# Nanobody variants against a luciferase-like monooxygenase from Legionella drozanskii

Target sequence: MVTPPLTGLSDLVDKLDIYREEFIPNEVNNKSQIALSLPLFVANDQCEAEINGDNYLSEYIRVWADAADSWNNSSSTNYPGYTGMSYALRQNTPQNMRNTNQAVIGTPDFVAKKISEIAAVTKVDQILWQIDFGGQKLKSMMNSLSLFINEVLPKIKM

Starting nanobody, numbered sequentially: QVQLVESGGGLVQAGGSLRLSCAASGNIFGFKYWGWYRQTPGSQRELVATIFFGLFDSAGNTNYVDSVKGRFTISGDNAKNTVYLQMSSLKPEDTAVYYCNLEIADPARSGFYDYWGQGTQVTVSS

All structures, and every gain, loss or tie described here, were computed rather than measured.

## Phe112→Ile

Binder Phe112, in CDR3, lay against the target's helical residues Trp64, Ala67, Ala68 and Trp71. With isoleucine there, predicted affinity decreased sharply, and no reliable binding mode emerged. A branched aliphatic side chain probably could not replace a flat ring between two tryptophans.

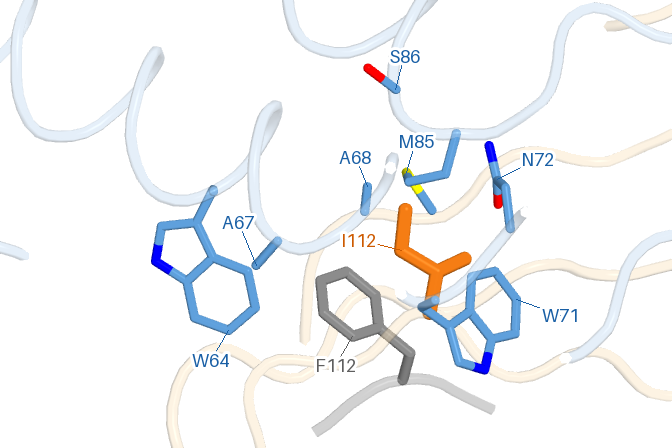
Phe112→Ile near target Trp64, Ala68 and Trp71, with the old side chain gray, the new one orange and target residues blue. Throughout, dashed lines are the polar contacts of just the one model drawn; a bond that most other predictions lack is treated as absent in the text.

## Phe56→Leu and Ile104→Gly

In CDR2, Phe56 contacted target Asn101 and Thr122, while CDR3 Ile104 only grazed target Met85. The variant greatly underperformed in silico and could not be placed with confidence. Lost ring packing or a more flexible CDR3 could each have been responsible.

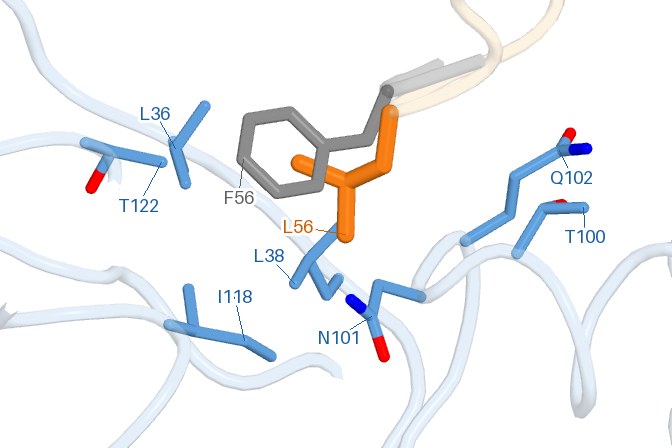
Phe56→Leu near target Leu36, Asn101 and Thr122.

## Gly111→Ser

CDR3 Gly111 made marginal contact with target Trp64. Serine left predicted affinity essentially unchanged and was not kept. It touched Trp64 just as lightly, suggesting a peripheral position.

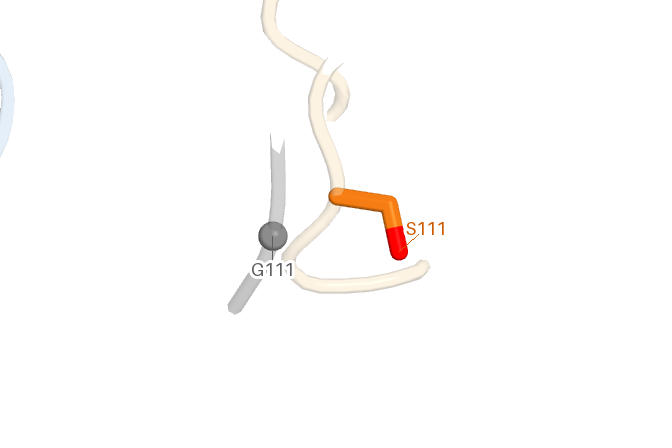
Gly111→Ser, with no target residue close enough to be drawn.

## Phe29→Val

Phe29, in CDR1, rested on Leu36 of a target strand. The valine variant performed comparably in silico and was set aside. Val29 reached target Ile34 as well as Leu36, and binder Leu55 and Ala108 gained contacts with target Leu36 and Ala35, respectively. These may have offset the missing ring.

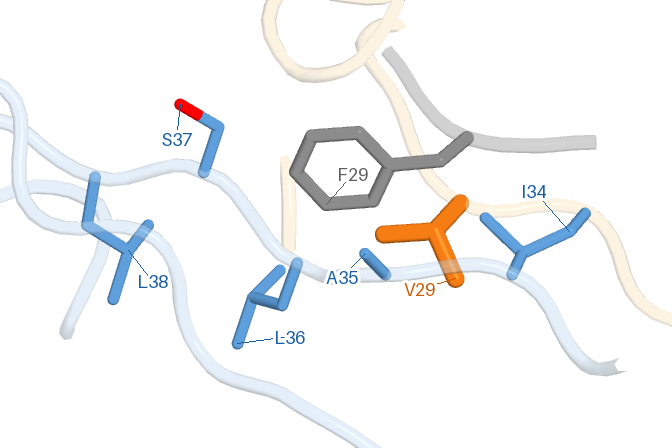
Phe29→Val beside target Ile34, Ala35 and Leu36.

## Asp57→Ser and Gly111→Tyr

CDR2 Asp57 brushed target Asn96, Thr100 and Gln102, and Gly111 skirted target Trp64. Predicted affinity held about level, so neither change was retained. Ser57 remained loosely near Thr100 and Gln102, and Tyr111 found no stable partner. Both apparently lay too far toward the edge to add much.

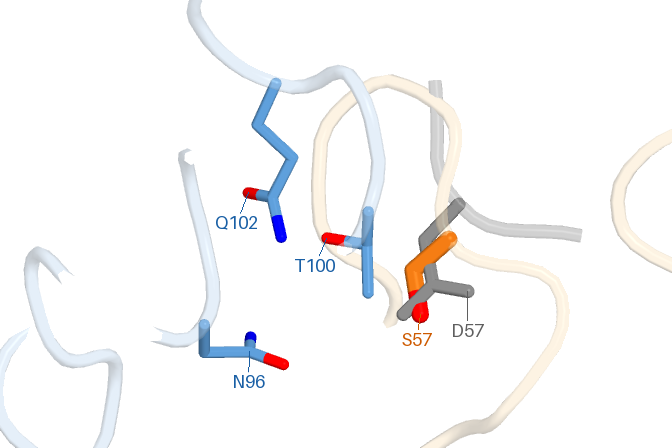
Asp57→Ser near target Asn96, Thr100 and Gln102.

## Phe56→Tyr

This change added a hydroxyl to the CDR2 ring that met target Asn101 and Thr122. The variant outperformed the starting nanobody in silico and became the working design. Tyr56 kept both contacts and added target Leu36. A ring with a polar tip may have suited this mixed polar and hydrophobic surface, although no new hydrogen bond was evident.

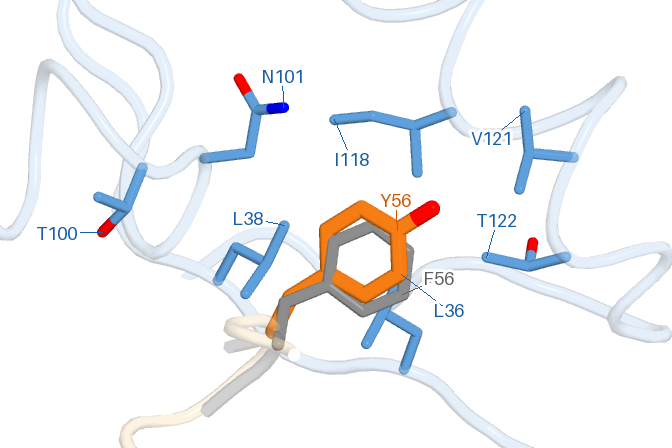
Phe56→Tyr among target Leu36, Asn101, Ile118 and Thr122.

## Phe31→Val and Tyr56→Ile

CDR1 Phe31 engaged target Tyr60, Met85 and Leu89, while Tyr56 spanned target Leu36, Asn101 and Thr122. Replacing both caused a large decrease in predicted affinity. No dependable complex was obtained. Valine may have been too short to bridge Phe31's partners, but its effect could not be separated from that of Ile56.

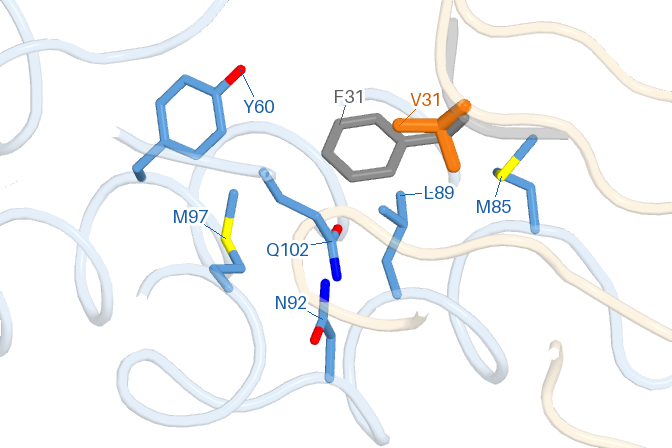
Phe31→Val near target Tyr60, Met85 and Leu89.

## Tyr33→Asn and Ser110→Val

CDR1 Tyr33 hydrogen-bonded to target Thr83 and covered Gly84, Met85 and Ala88; CDR3 Ser110 scarcely met target Trp64. This variant underperformed the working design by a wide margin in silico, and its placement was uncertain. Losing tyrosine's reach and packing surface was a plausible cause, though Val110 may have contributed.

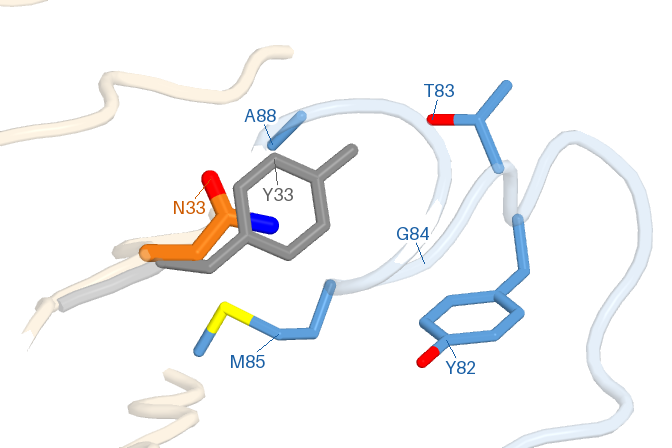
Tyr33→Asn near target Thr83, Gly84, Met85 and Ala88.

## Phe52→Leu and Ile104→Met

CDR2 Phe52 sat against Met85, Ala88 and Leu89 of a target helix, with Ile104 at the fringe of Met85. Predicted affinity decreased steeply. Leu52 only grazed Ala88, Met104 stayed marginal, and the nanobody moved, its Phe29 leaving target Leu36 and Ser37 for Met1, Lys15 and Tyr19. The ring may have anchored the original orientation, but neither change was tested alone.

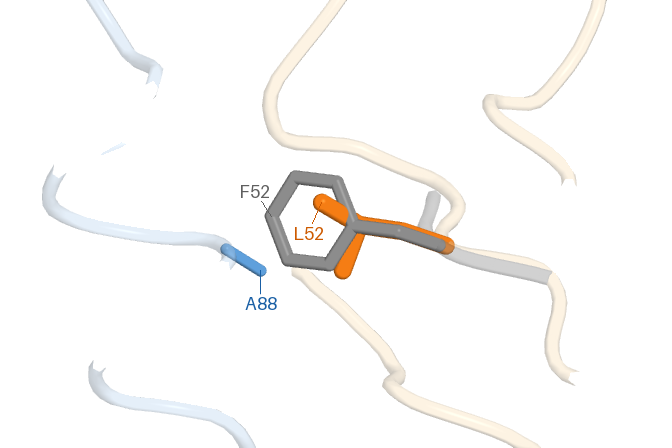
Phe52→Leu beside target Ala88.

## Ala105→Leu

CDR3 Ala105 nestled against target Trp64 and Met85. The leucine variant underperformed in silico. Leu105 had the same partners, so the contacts alone did not explain the loss; the larger side chain may have crowded a snug site.

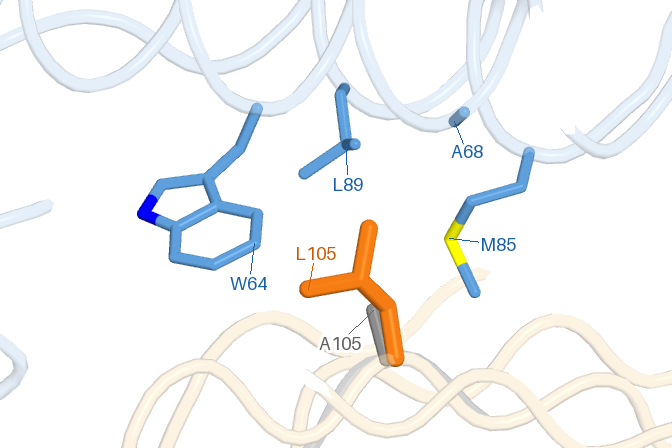
Ala105→Leu among target Trp64, Ala68, Met85 and Leu89.

## Glu103→Phe and Ala108→Asn

In CDR3, Glu103 lay along target Trp71 and Tyr82 and hydrogen-bonded to Tyr82 and the Met85 backbone. Ala108 lightly touched target Glu22, Ser37 and Leu128. A large decrease in predicted affinity followed, with no credible binding mode. Phenylalanine could not have preserved glutamate's hydrogen bonds, although a cost from Asn108 was also possible.

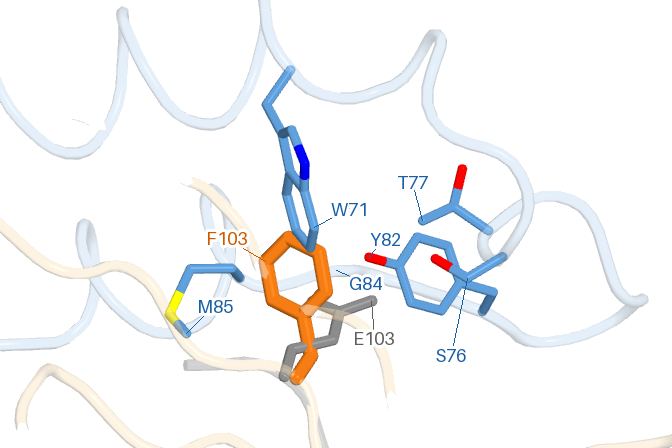
Glu103→Phe near target Trp71, Tyr82 and Met85.

## Glu103→Gln and Ala105→Leu

Here an amide replaced the carboxylate bonded to target Tyr82 and Met85, and leucine replaced the alanine beside target Trp64 and Met85. The pair underperformed in silico, as Leu105 had alone.

Gln103 kept both hydrogen bonds and added one to the target Thr83 backbone, but no longer rested on Trp71. Leu105 retained its partners. The nanobody repositioned, and its Leu55 lost a backbone hydrogen bond to target Gln102. Leu105 could have accounted for the decrease, leaving glutamine's own effect unresolved.

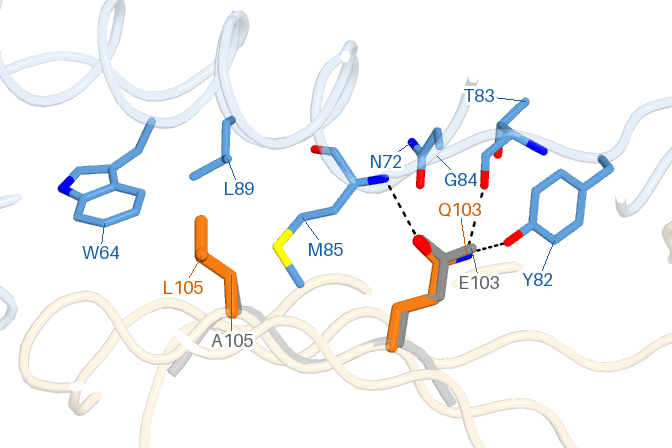
Glu103→Gln and Ala105→Leu near target Trp64, Tyr82, Thr83 and Met85.

## Glu103→Trp

Glu103, the hydrogen-bond partner of target Tyr82 and the Met85 backbone, was next changed alone. Tryptophan decreased predicted affinity drastically, and the complex could not be modelled reliably. Despite the aromatic neighbors, this site seemed to require a slimmer side chain able to accept hydrogen bonds.

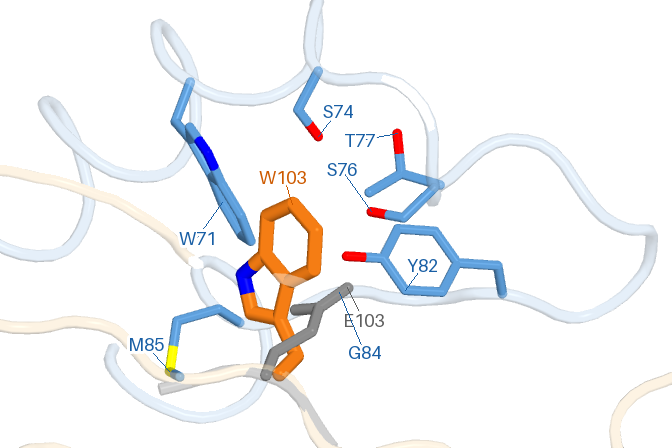
Glu103→Trp near target Trp71, Tyr82 and Met85.

## Phe29→Val and Gly111→Asn

In the Tyr56 background, Phe29 contacted target Leu36 and Ser37, and Gly111 grazed target Trp64. Predicted affinity increased, and this variant became the working design.

Val29 lay along target Ile34, Ala35 and Leu36, while Asn111 remained peripheral. Binder Asn27 gained a hydrogen bond to the target Ser32 backbone, and Leu55 and Tyr56 reached target Pro39 and Gln102, respectively. The smaller valine may have let CDR1 settle closer. However, it had been neutral in the starting background, so neither change could be credited alone.

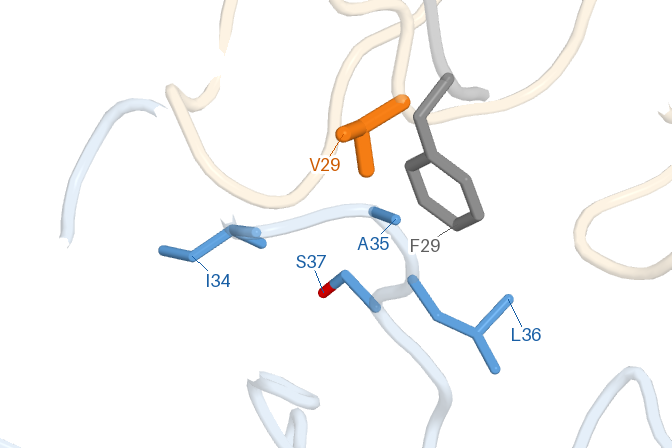
Phe29→Val beside target Ile34, Ala35, Leu36 and Ser37.

## Tyr56→Thr

Tyr56 now touched target Leu36, Asn101, Gln102, Ile118 and Thr122. The threonine variant roughly matched the working design in silico and was not adopted. Thr56 kept the Asn101 contact and hydrogen-bonded to the target Thr100 backbone, while binder Leu55 lost target Pro39 and Tyr60. The new bond may have compensated for reduced packing, so a ring appeared dispensable here.

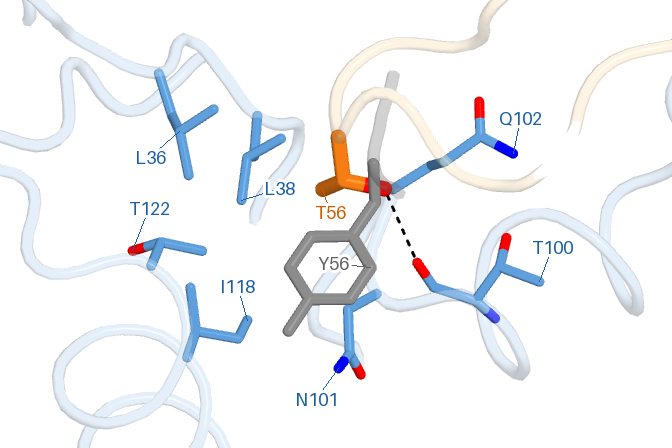
Tyr56→Thr near target Thr100, Asn101 and Thr122.

## Phe112→Val

Phe112 still occupied the surface formed by target Trp64, Ala67, Ala68 and Trp71. With valine, the variant underperformed severely in silico. The nanobody adopted a different placement: Val112 lost Trp64 and Ala67 and formed backbone hydrogen bonds with target Trp71, Asn73 and Ser74, while binder Asn27 lost its bonds to target Ser32 and Ile34. As with isoleucine, the likely deficit was the broad aromatic face.

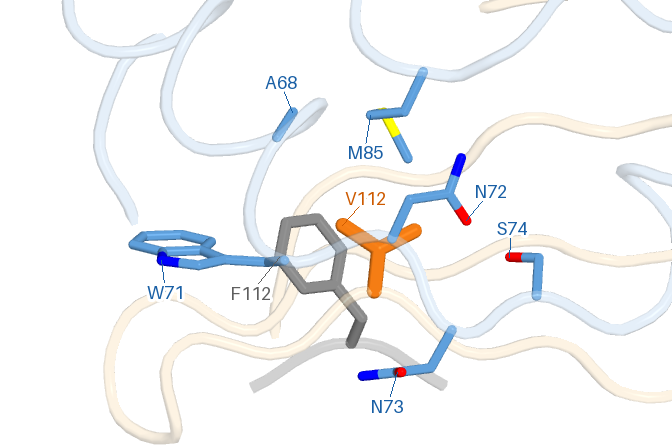
Phe112→Val near target Ala68, Trp71, Asn73 and Ser74.

## Final design and target preferences

The best design carried Phe29→Val, Phe56→Tyr and Gly111→Asn. It had a confidently modelled interface and far outperformed the starting nanobody in silico.

Final sequence: QVQLVESGGGLVQAGGSLRLSCAASGNIVGFKYWGWYRQTPGSQRELVATIFFGLYDSAGNTNYVDSVKGRFTISGDNAKNTVYLQMSSLKPEDTAVYYCNLEIADPARSNFYDYWGQGTQVTVSS

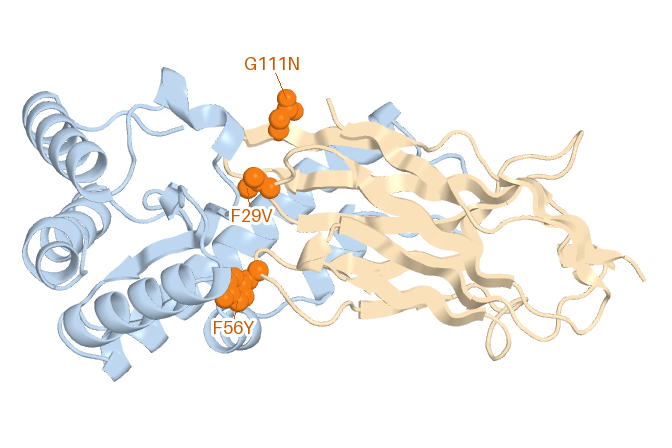
The final complex, with the target pale blue, the binder pale orange and the changed side chains as orange spheres.

Single changes showed that the predictions favored three features in CDR3: phenylalanine at 112 against target Trp64 and Trp71, a small residue at 105, and hydrogen-bonding glutamate over tryptophan at 103. Paired changes suggested, less directly, keeping binder Phe31, Tyr33 and Phe52 around target Met85, Ala88 and Leu89. Framework Tyr37, Arg45, Leu47 and Trp116 held the target loop from Tyr79 to Gly81, and Leu55 met target Leu38 and Gln102, but these were never varied.

At binder position 56, the predictions favored tyrosine over phenylalanine, with threonine comparable to tyrosine. Compact Val29 fitted along target Ile34 to Leu36, and peripheral position 111 tolerated varied side chains. The predictions disfavored branched aliphatic residues at 112, added bulk at 105, large aromatics at 103, and the combinations that removed a ring at 31, 33 or 52.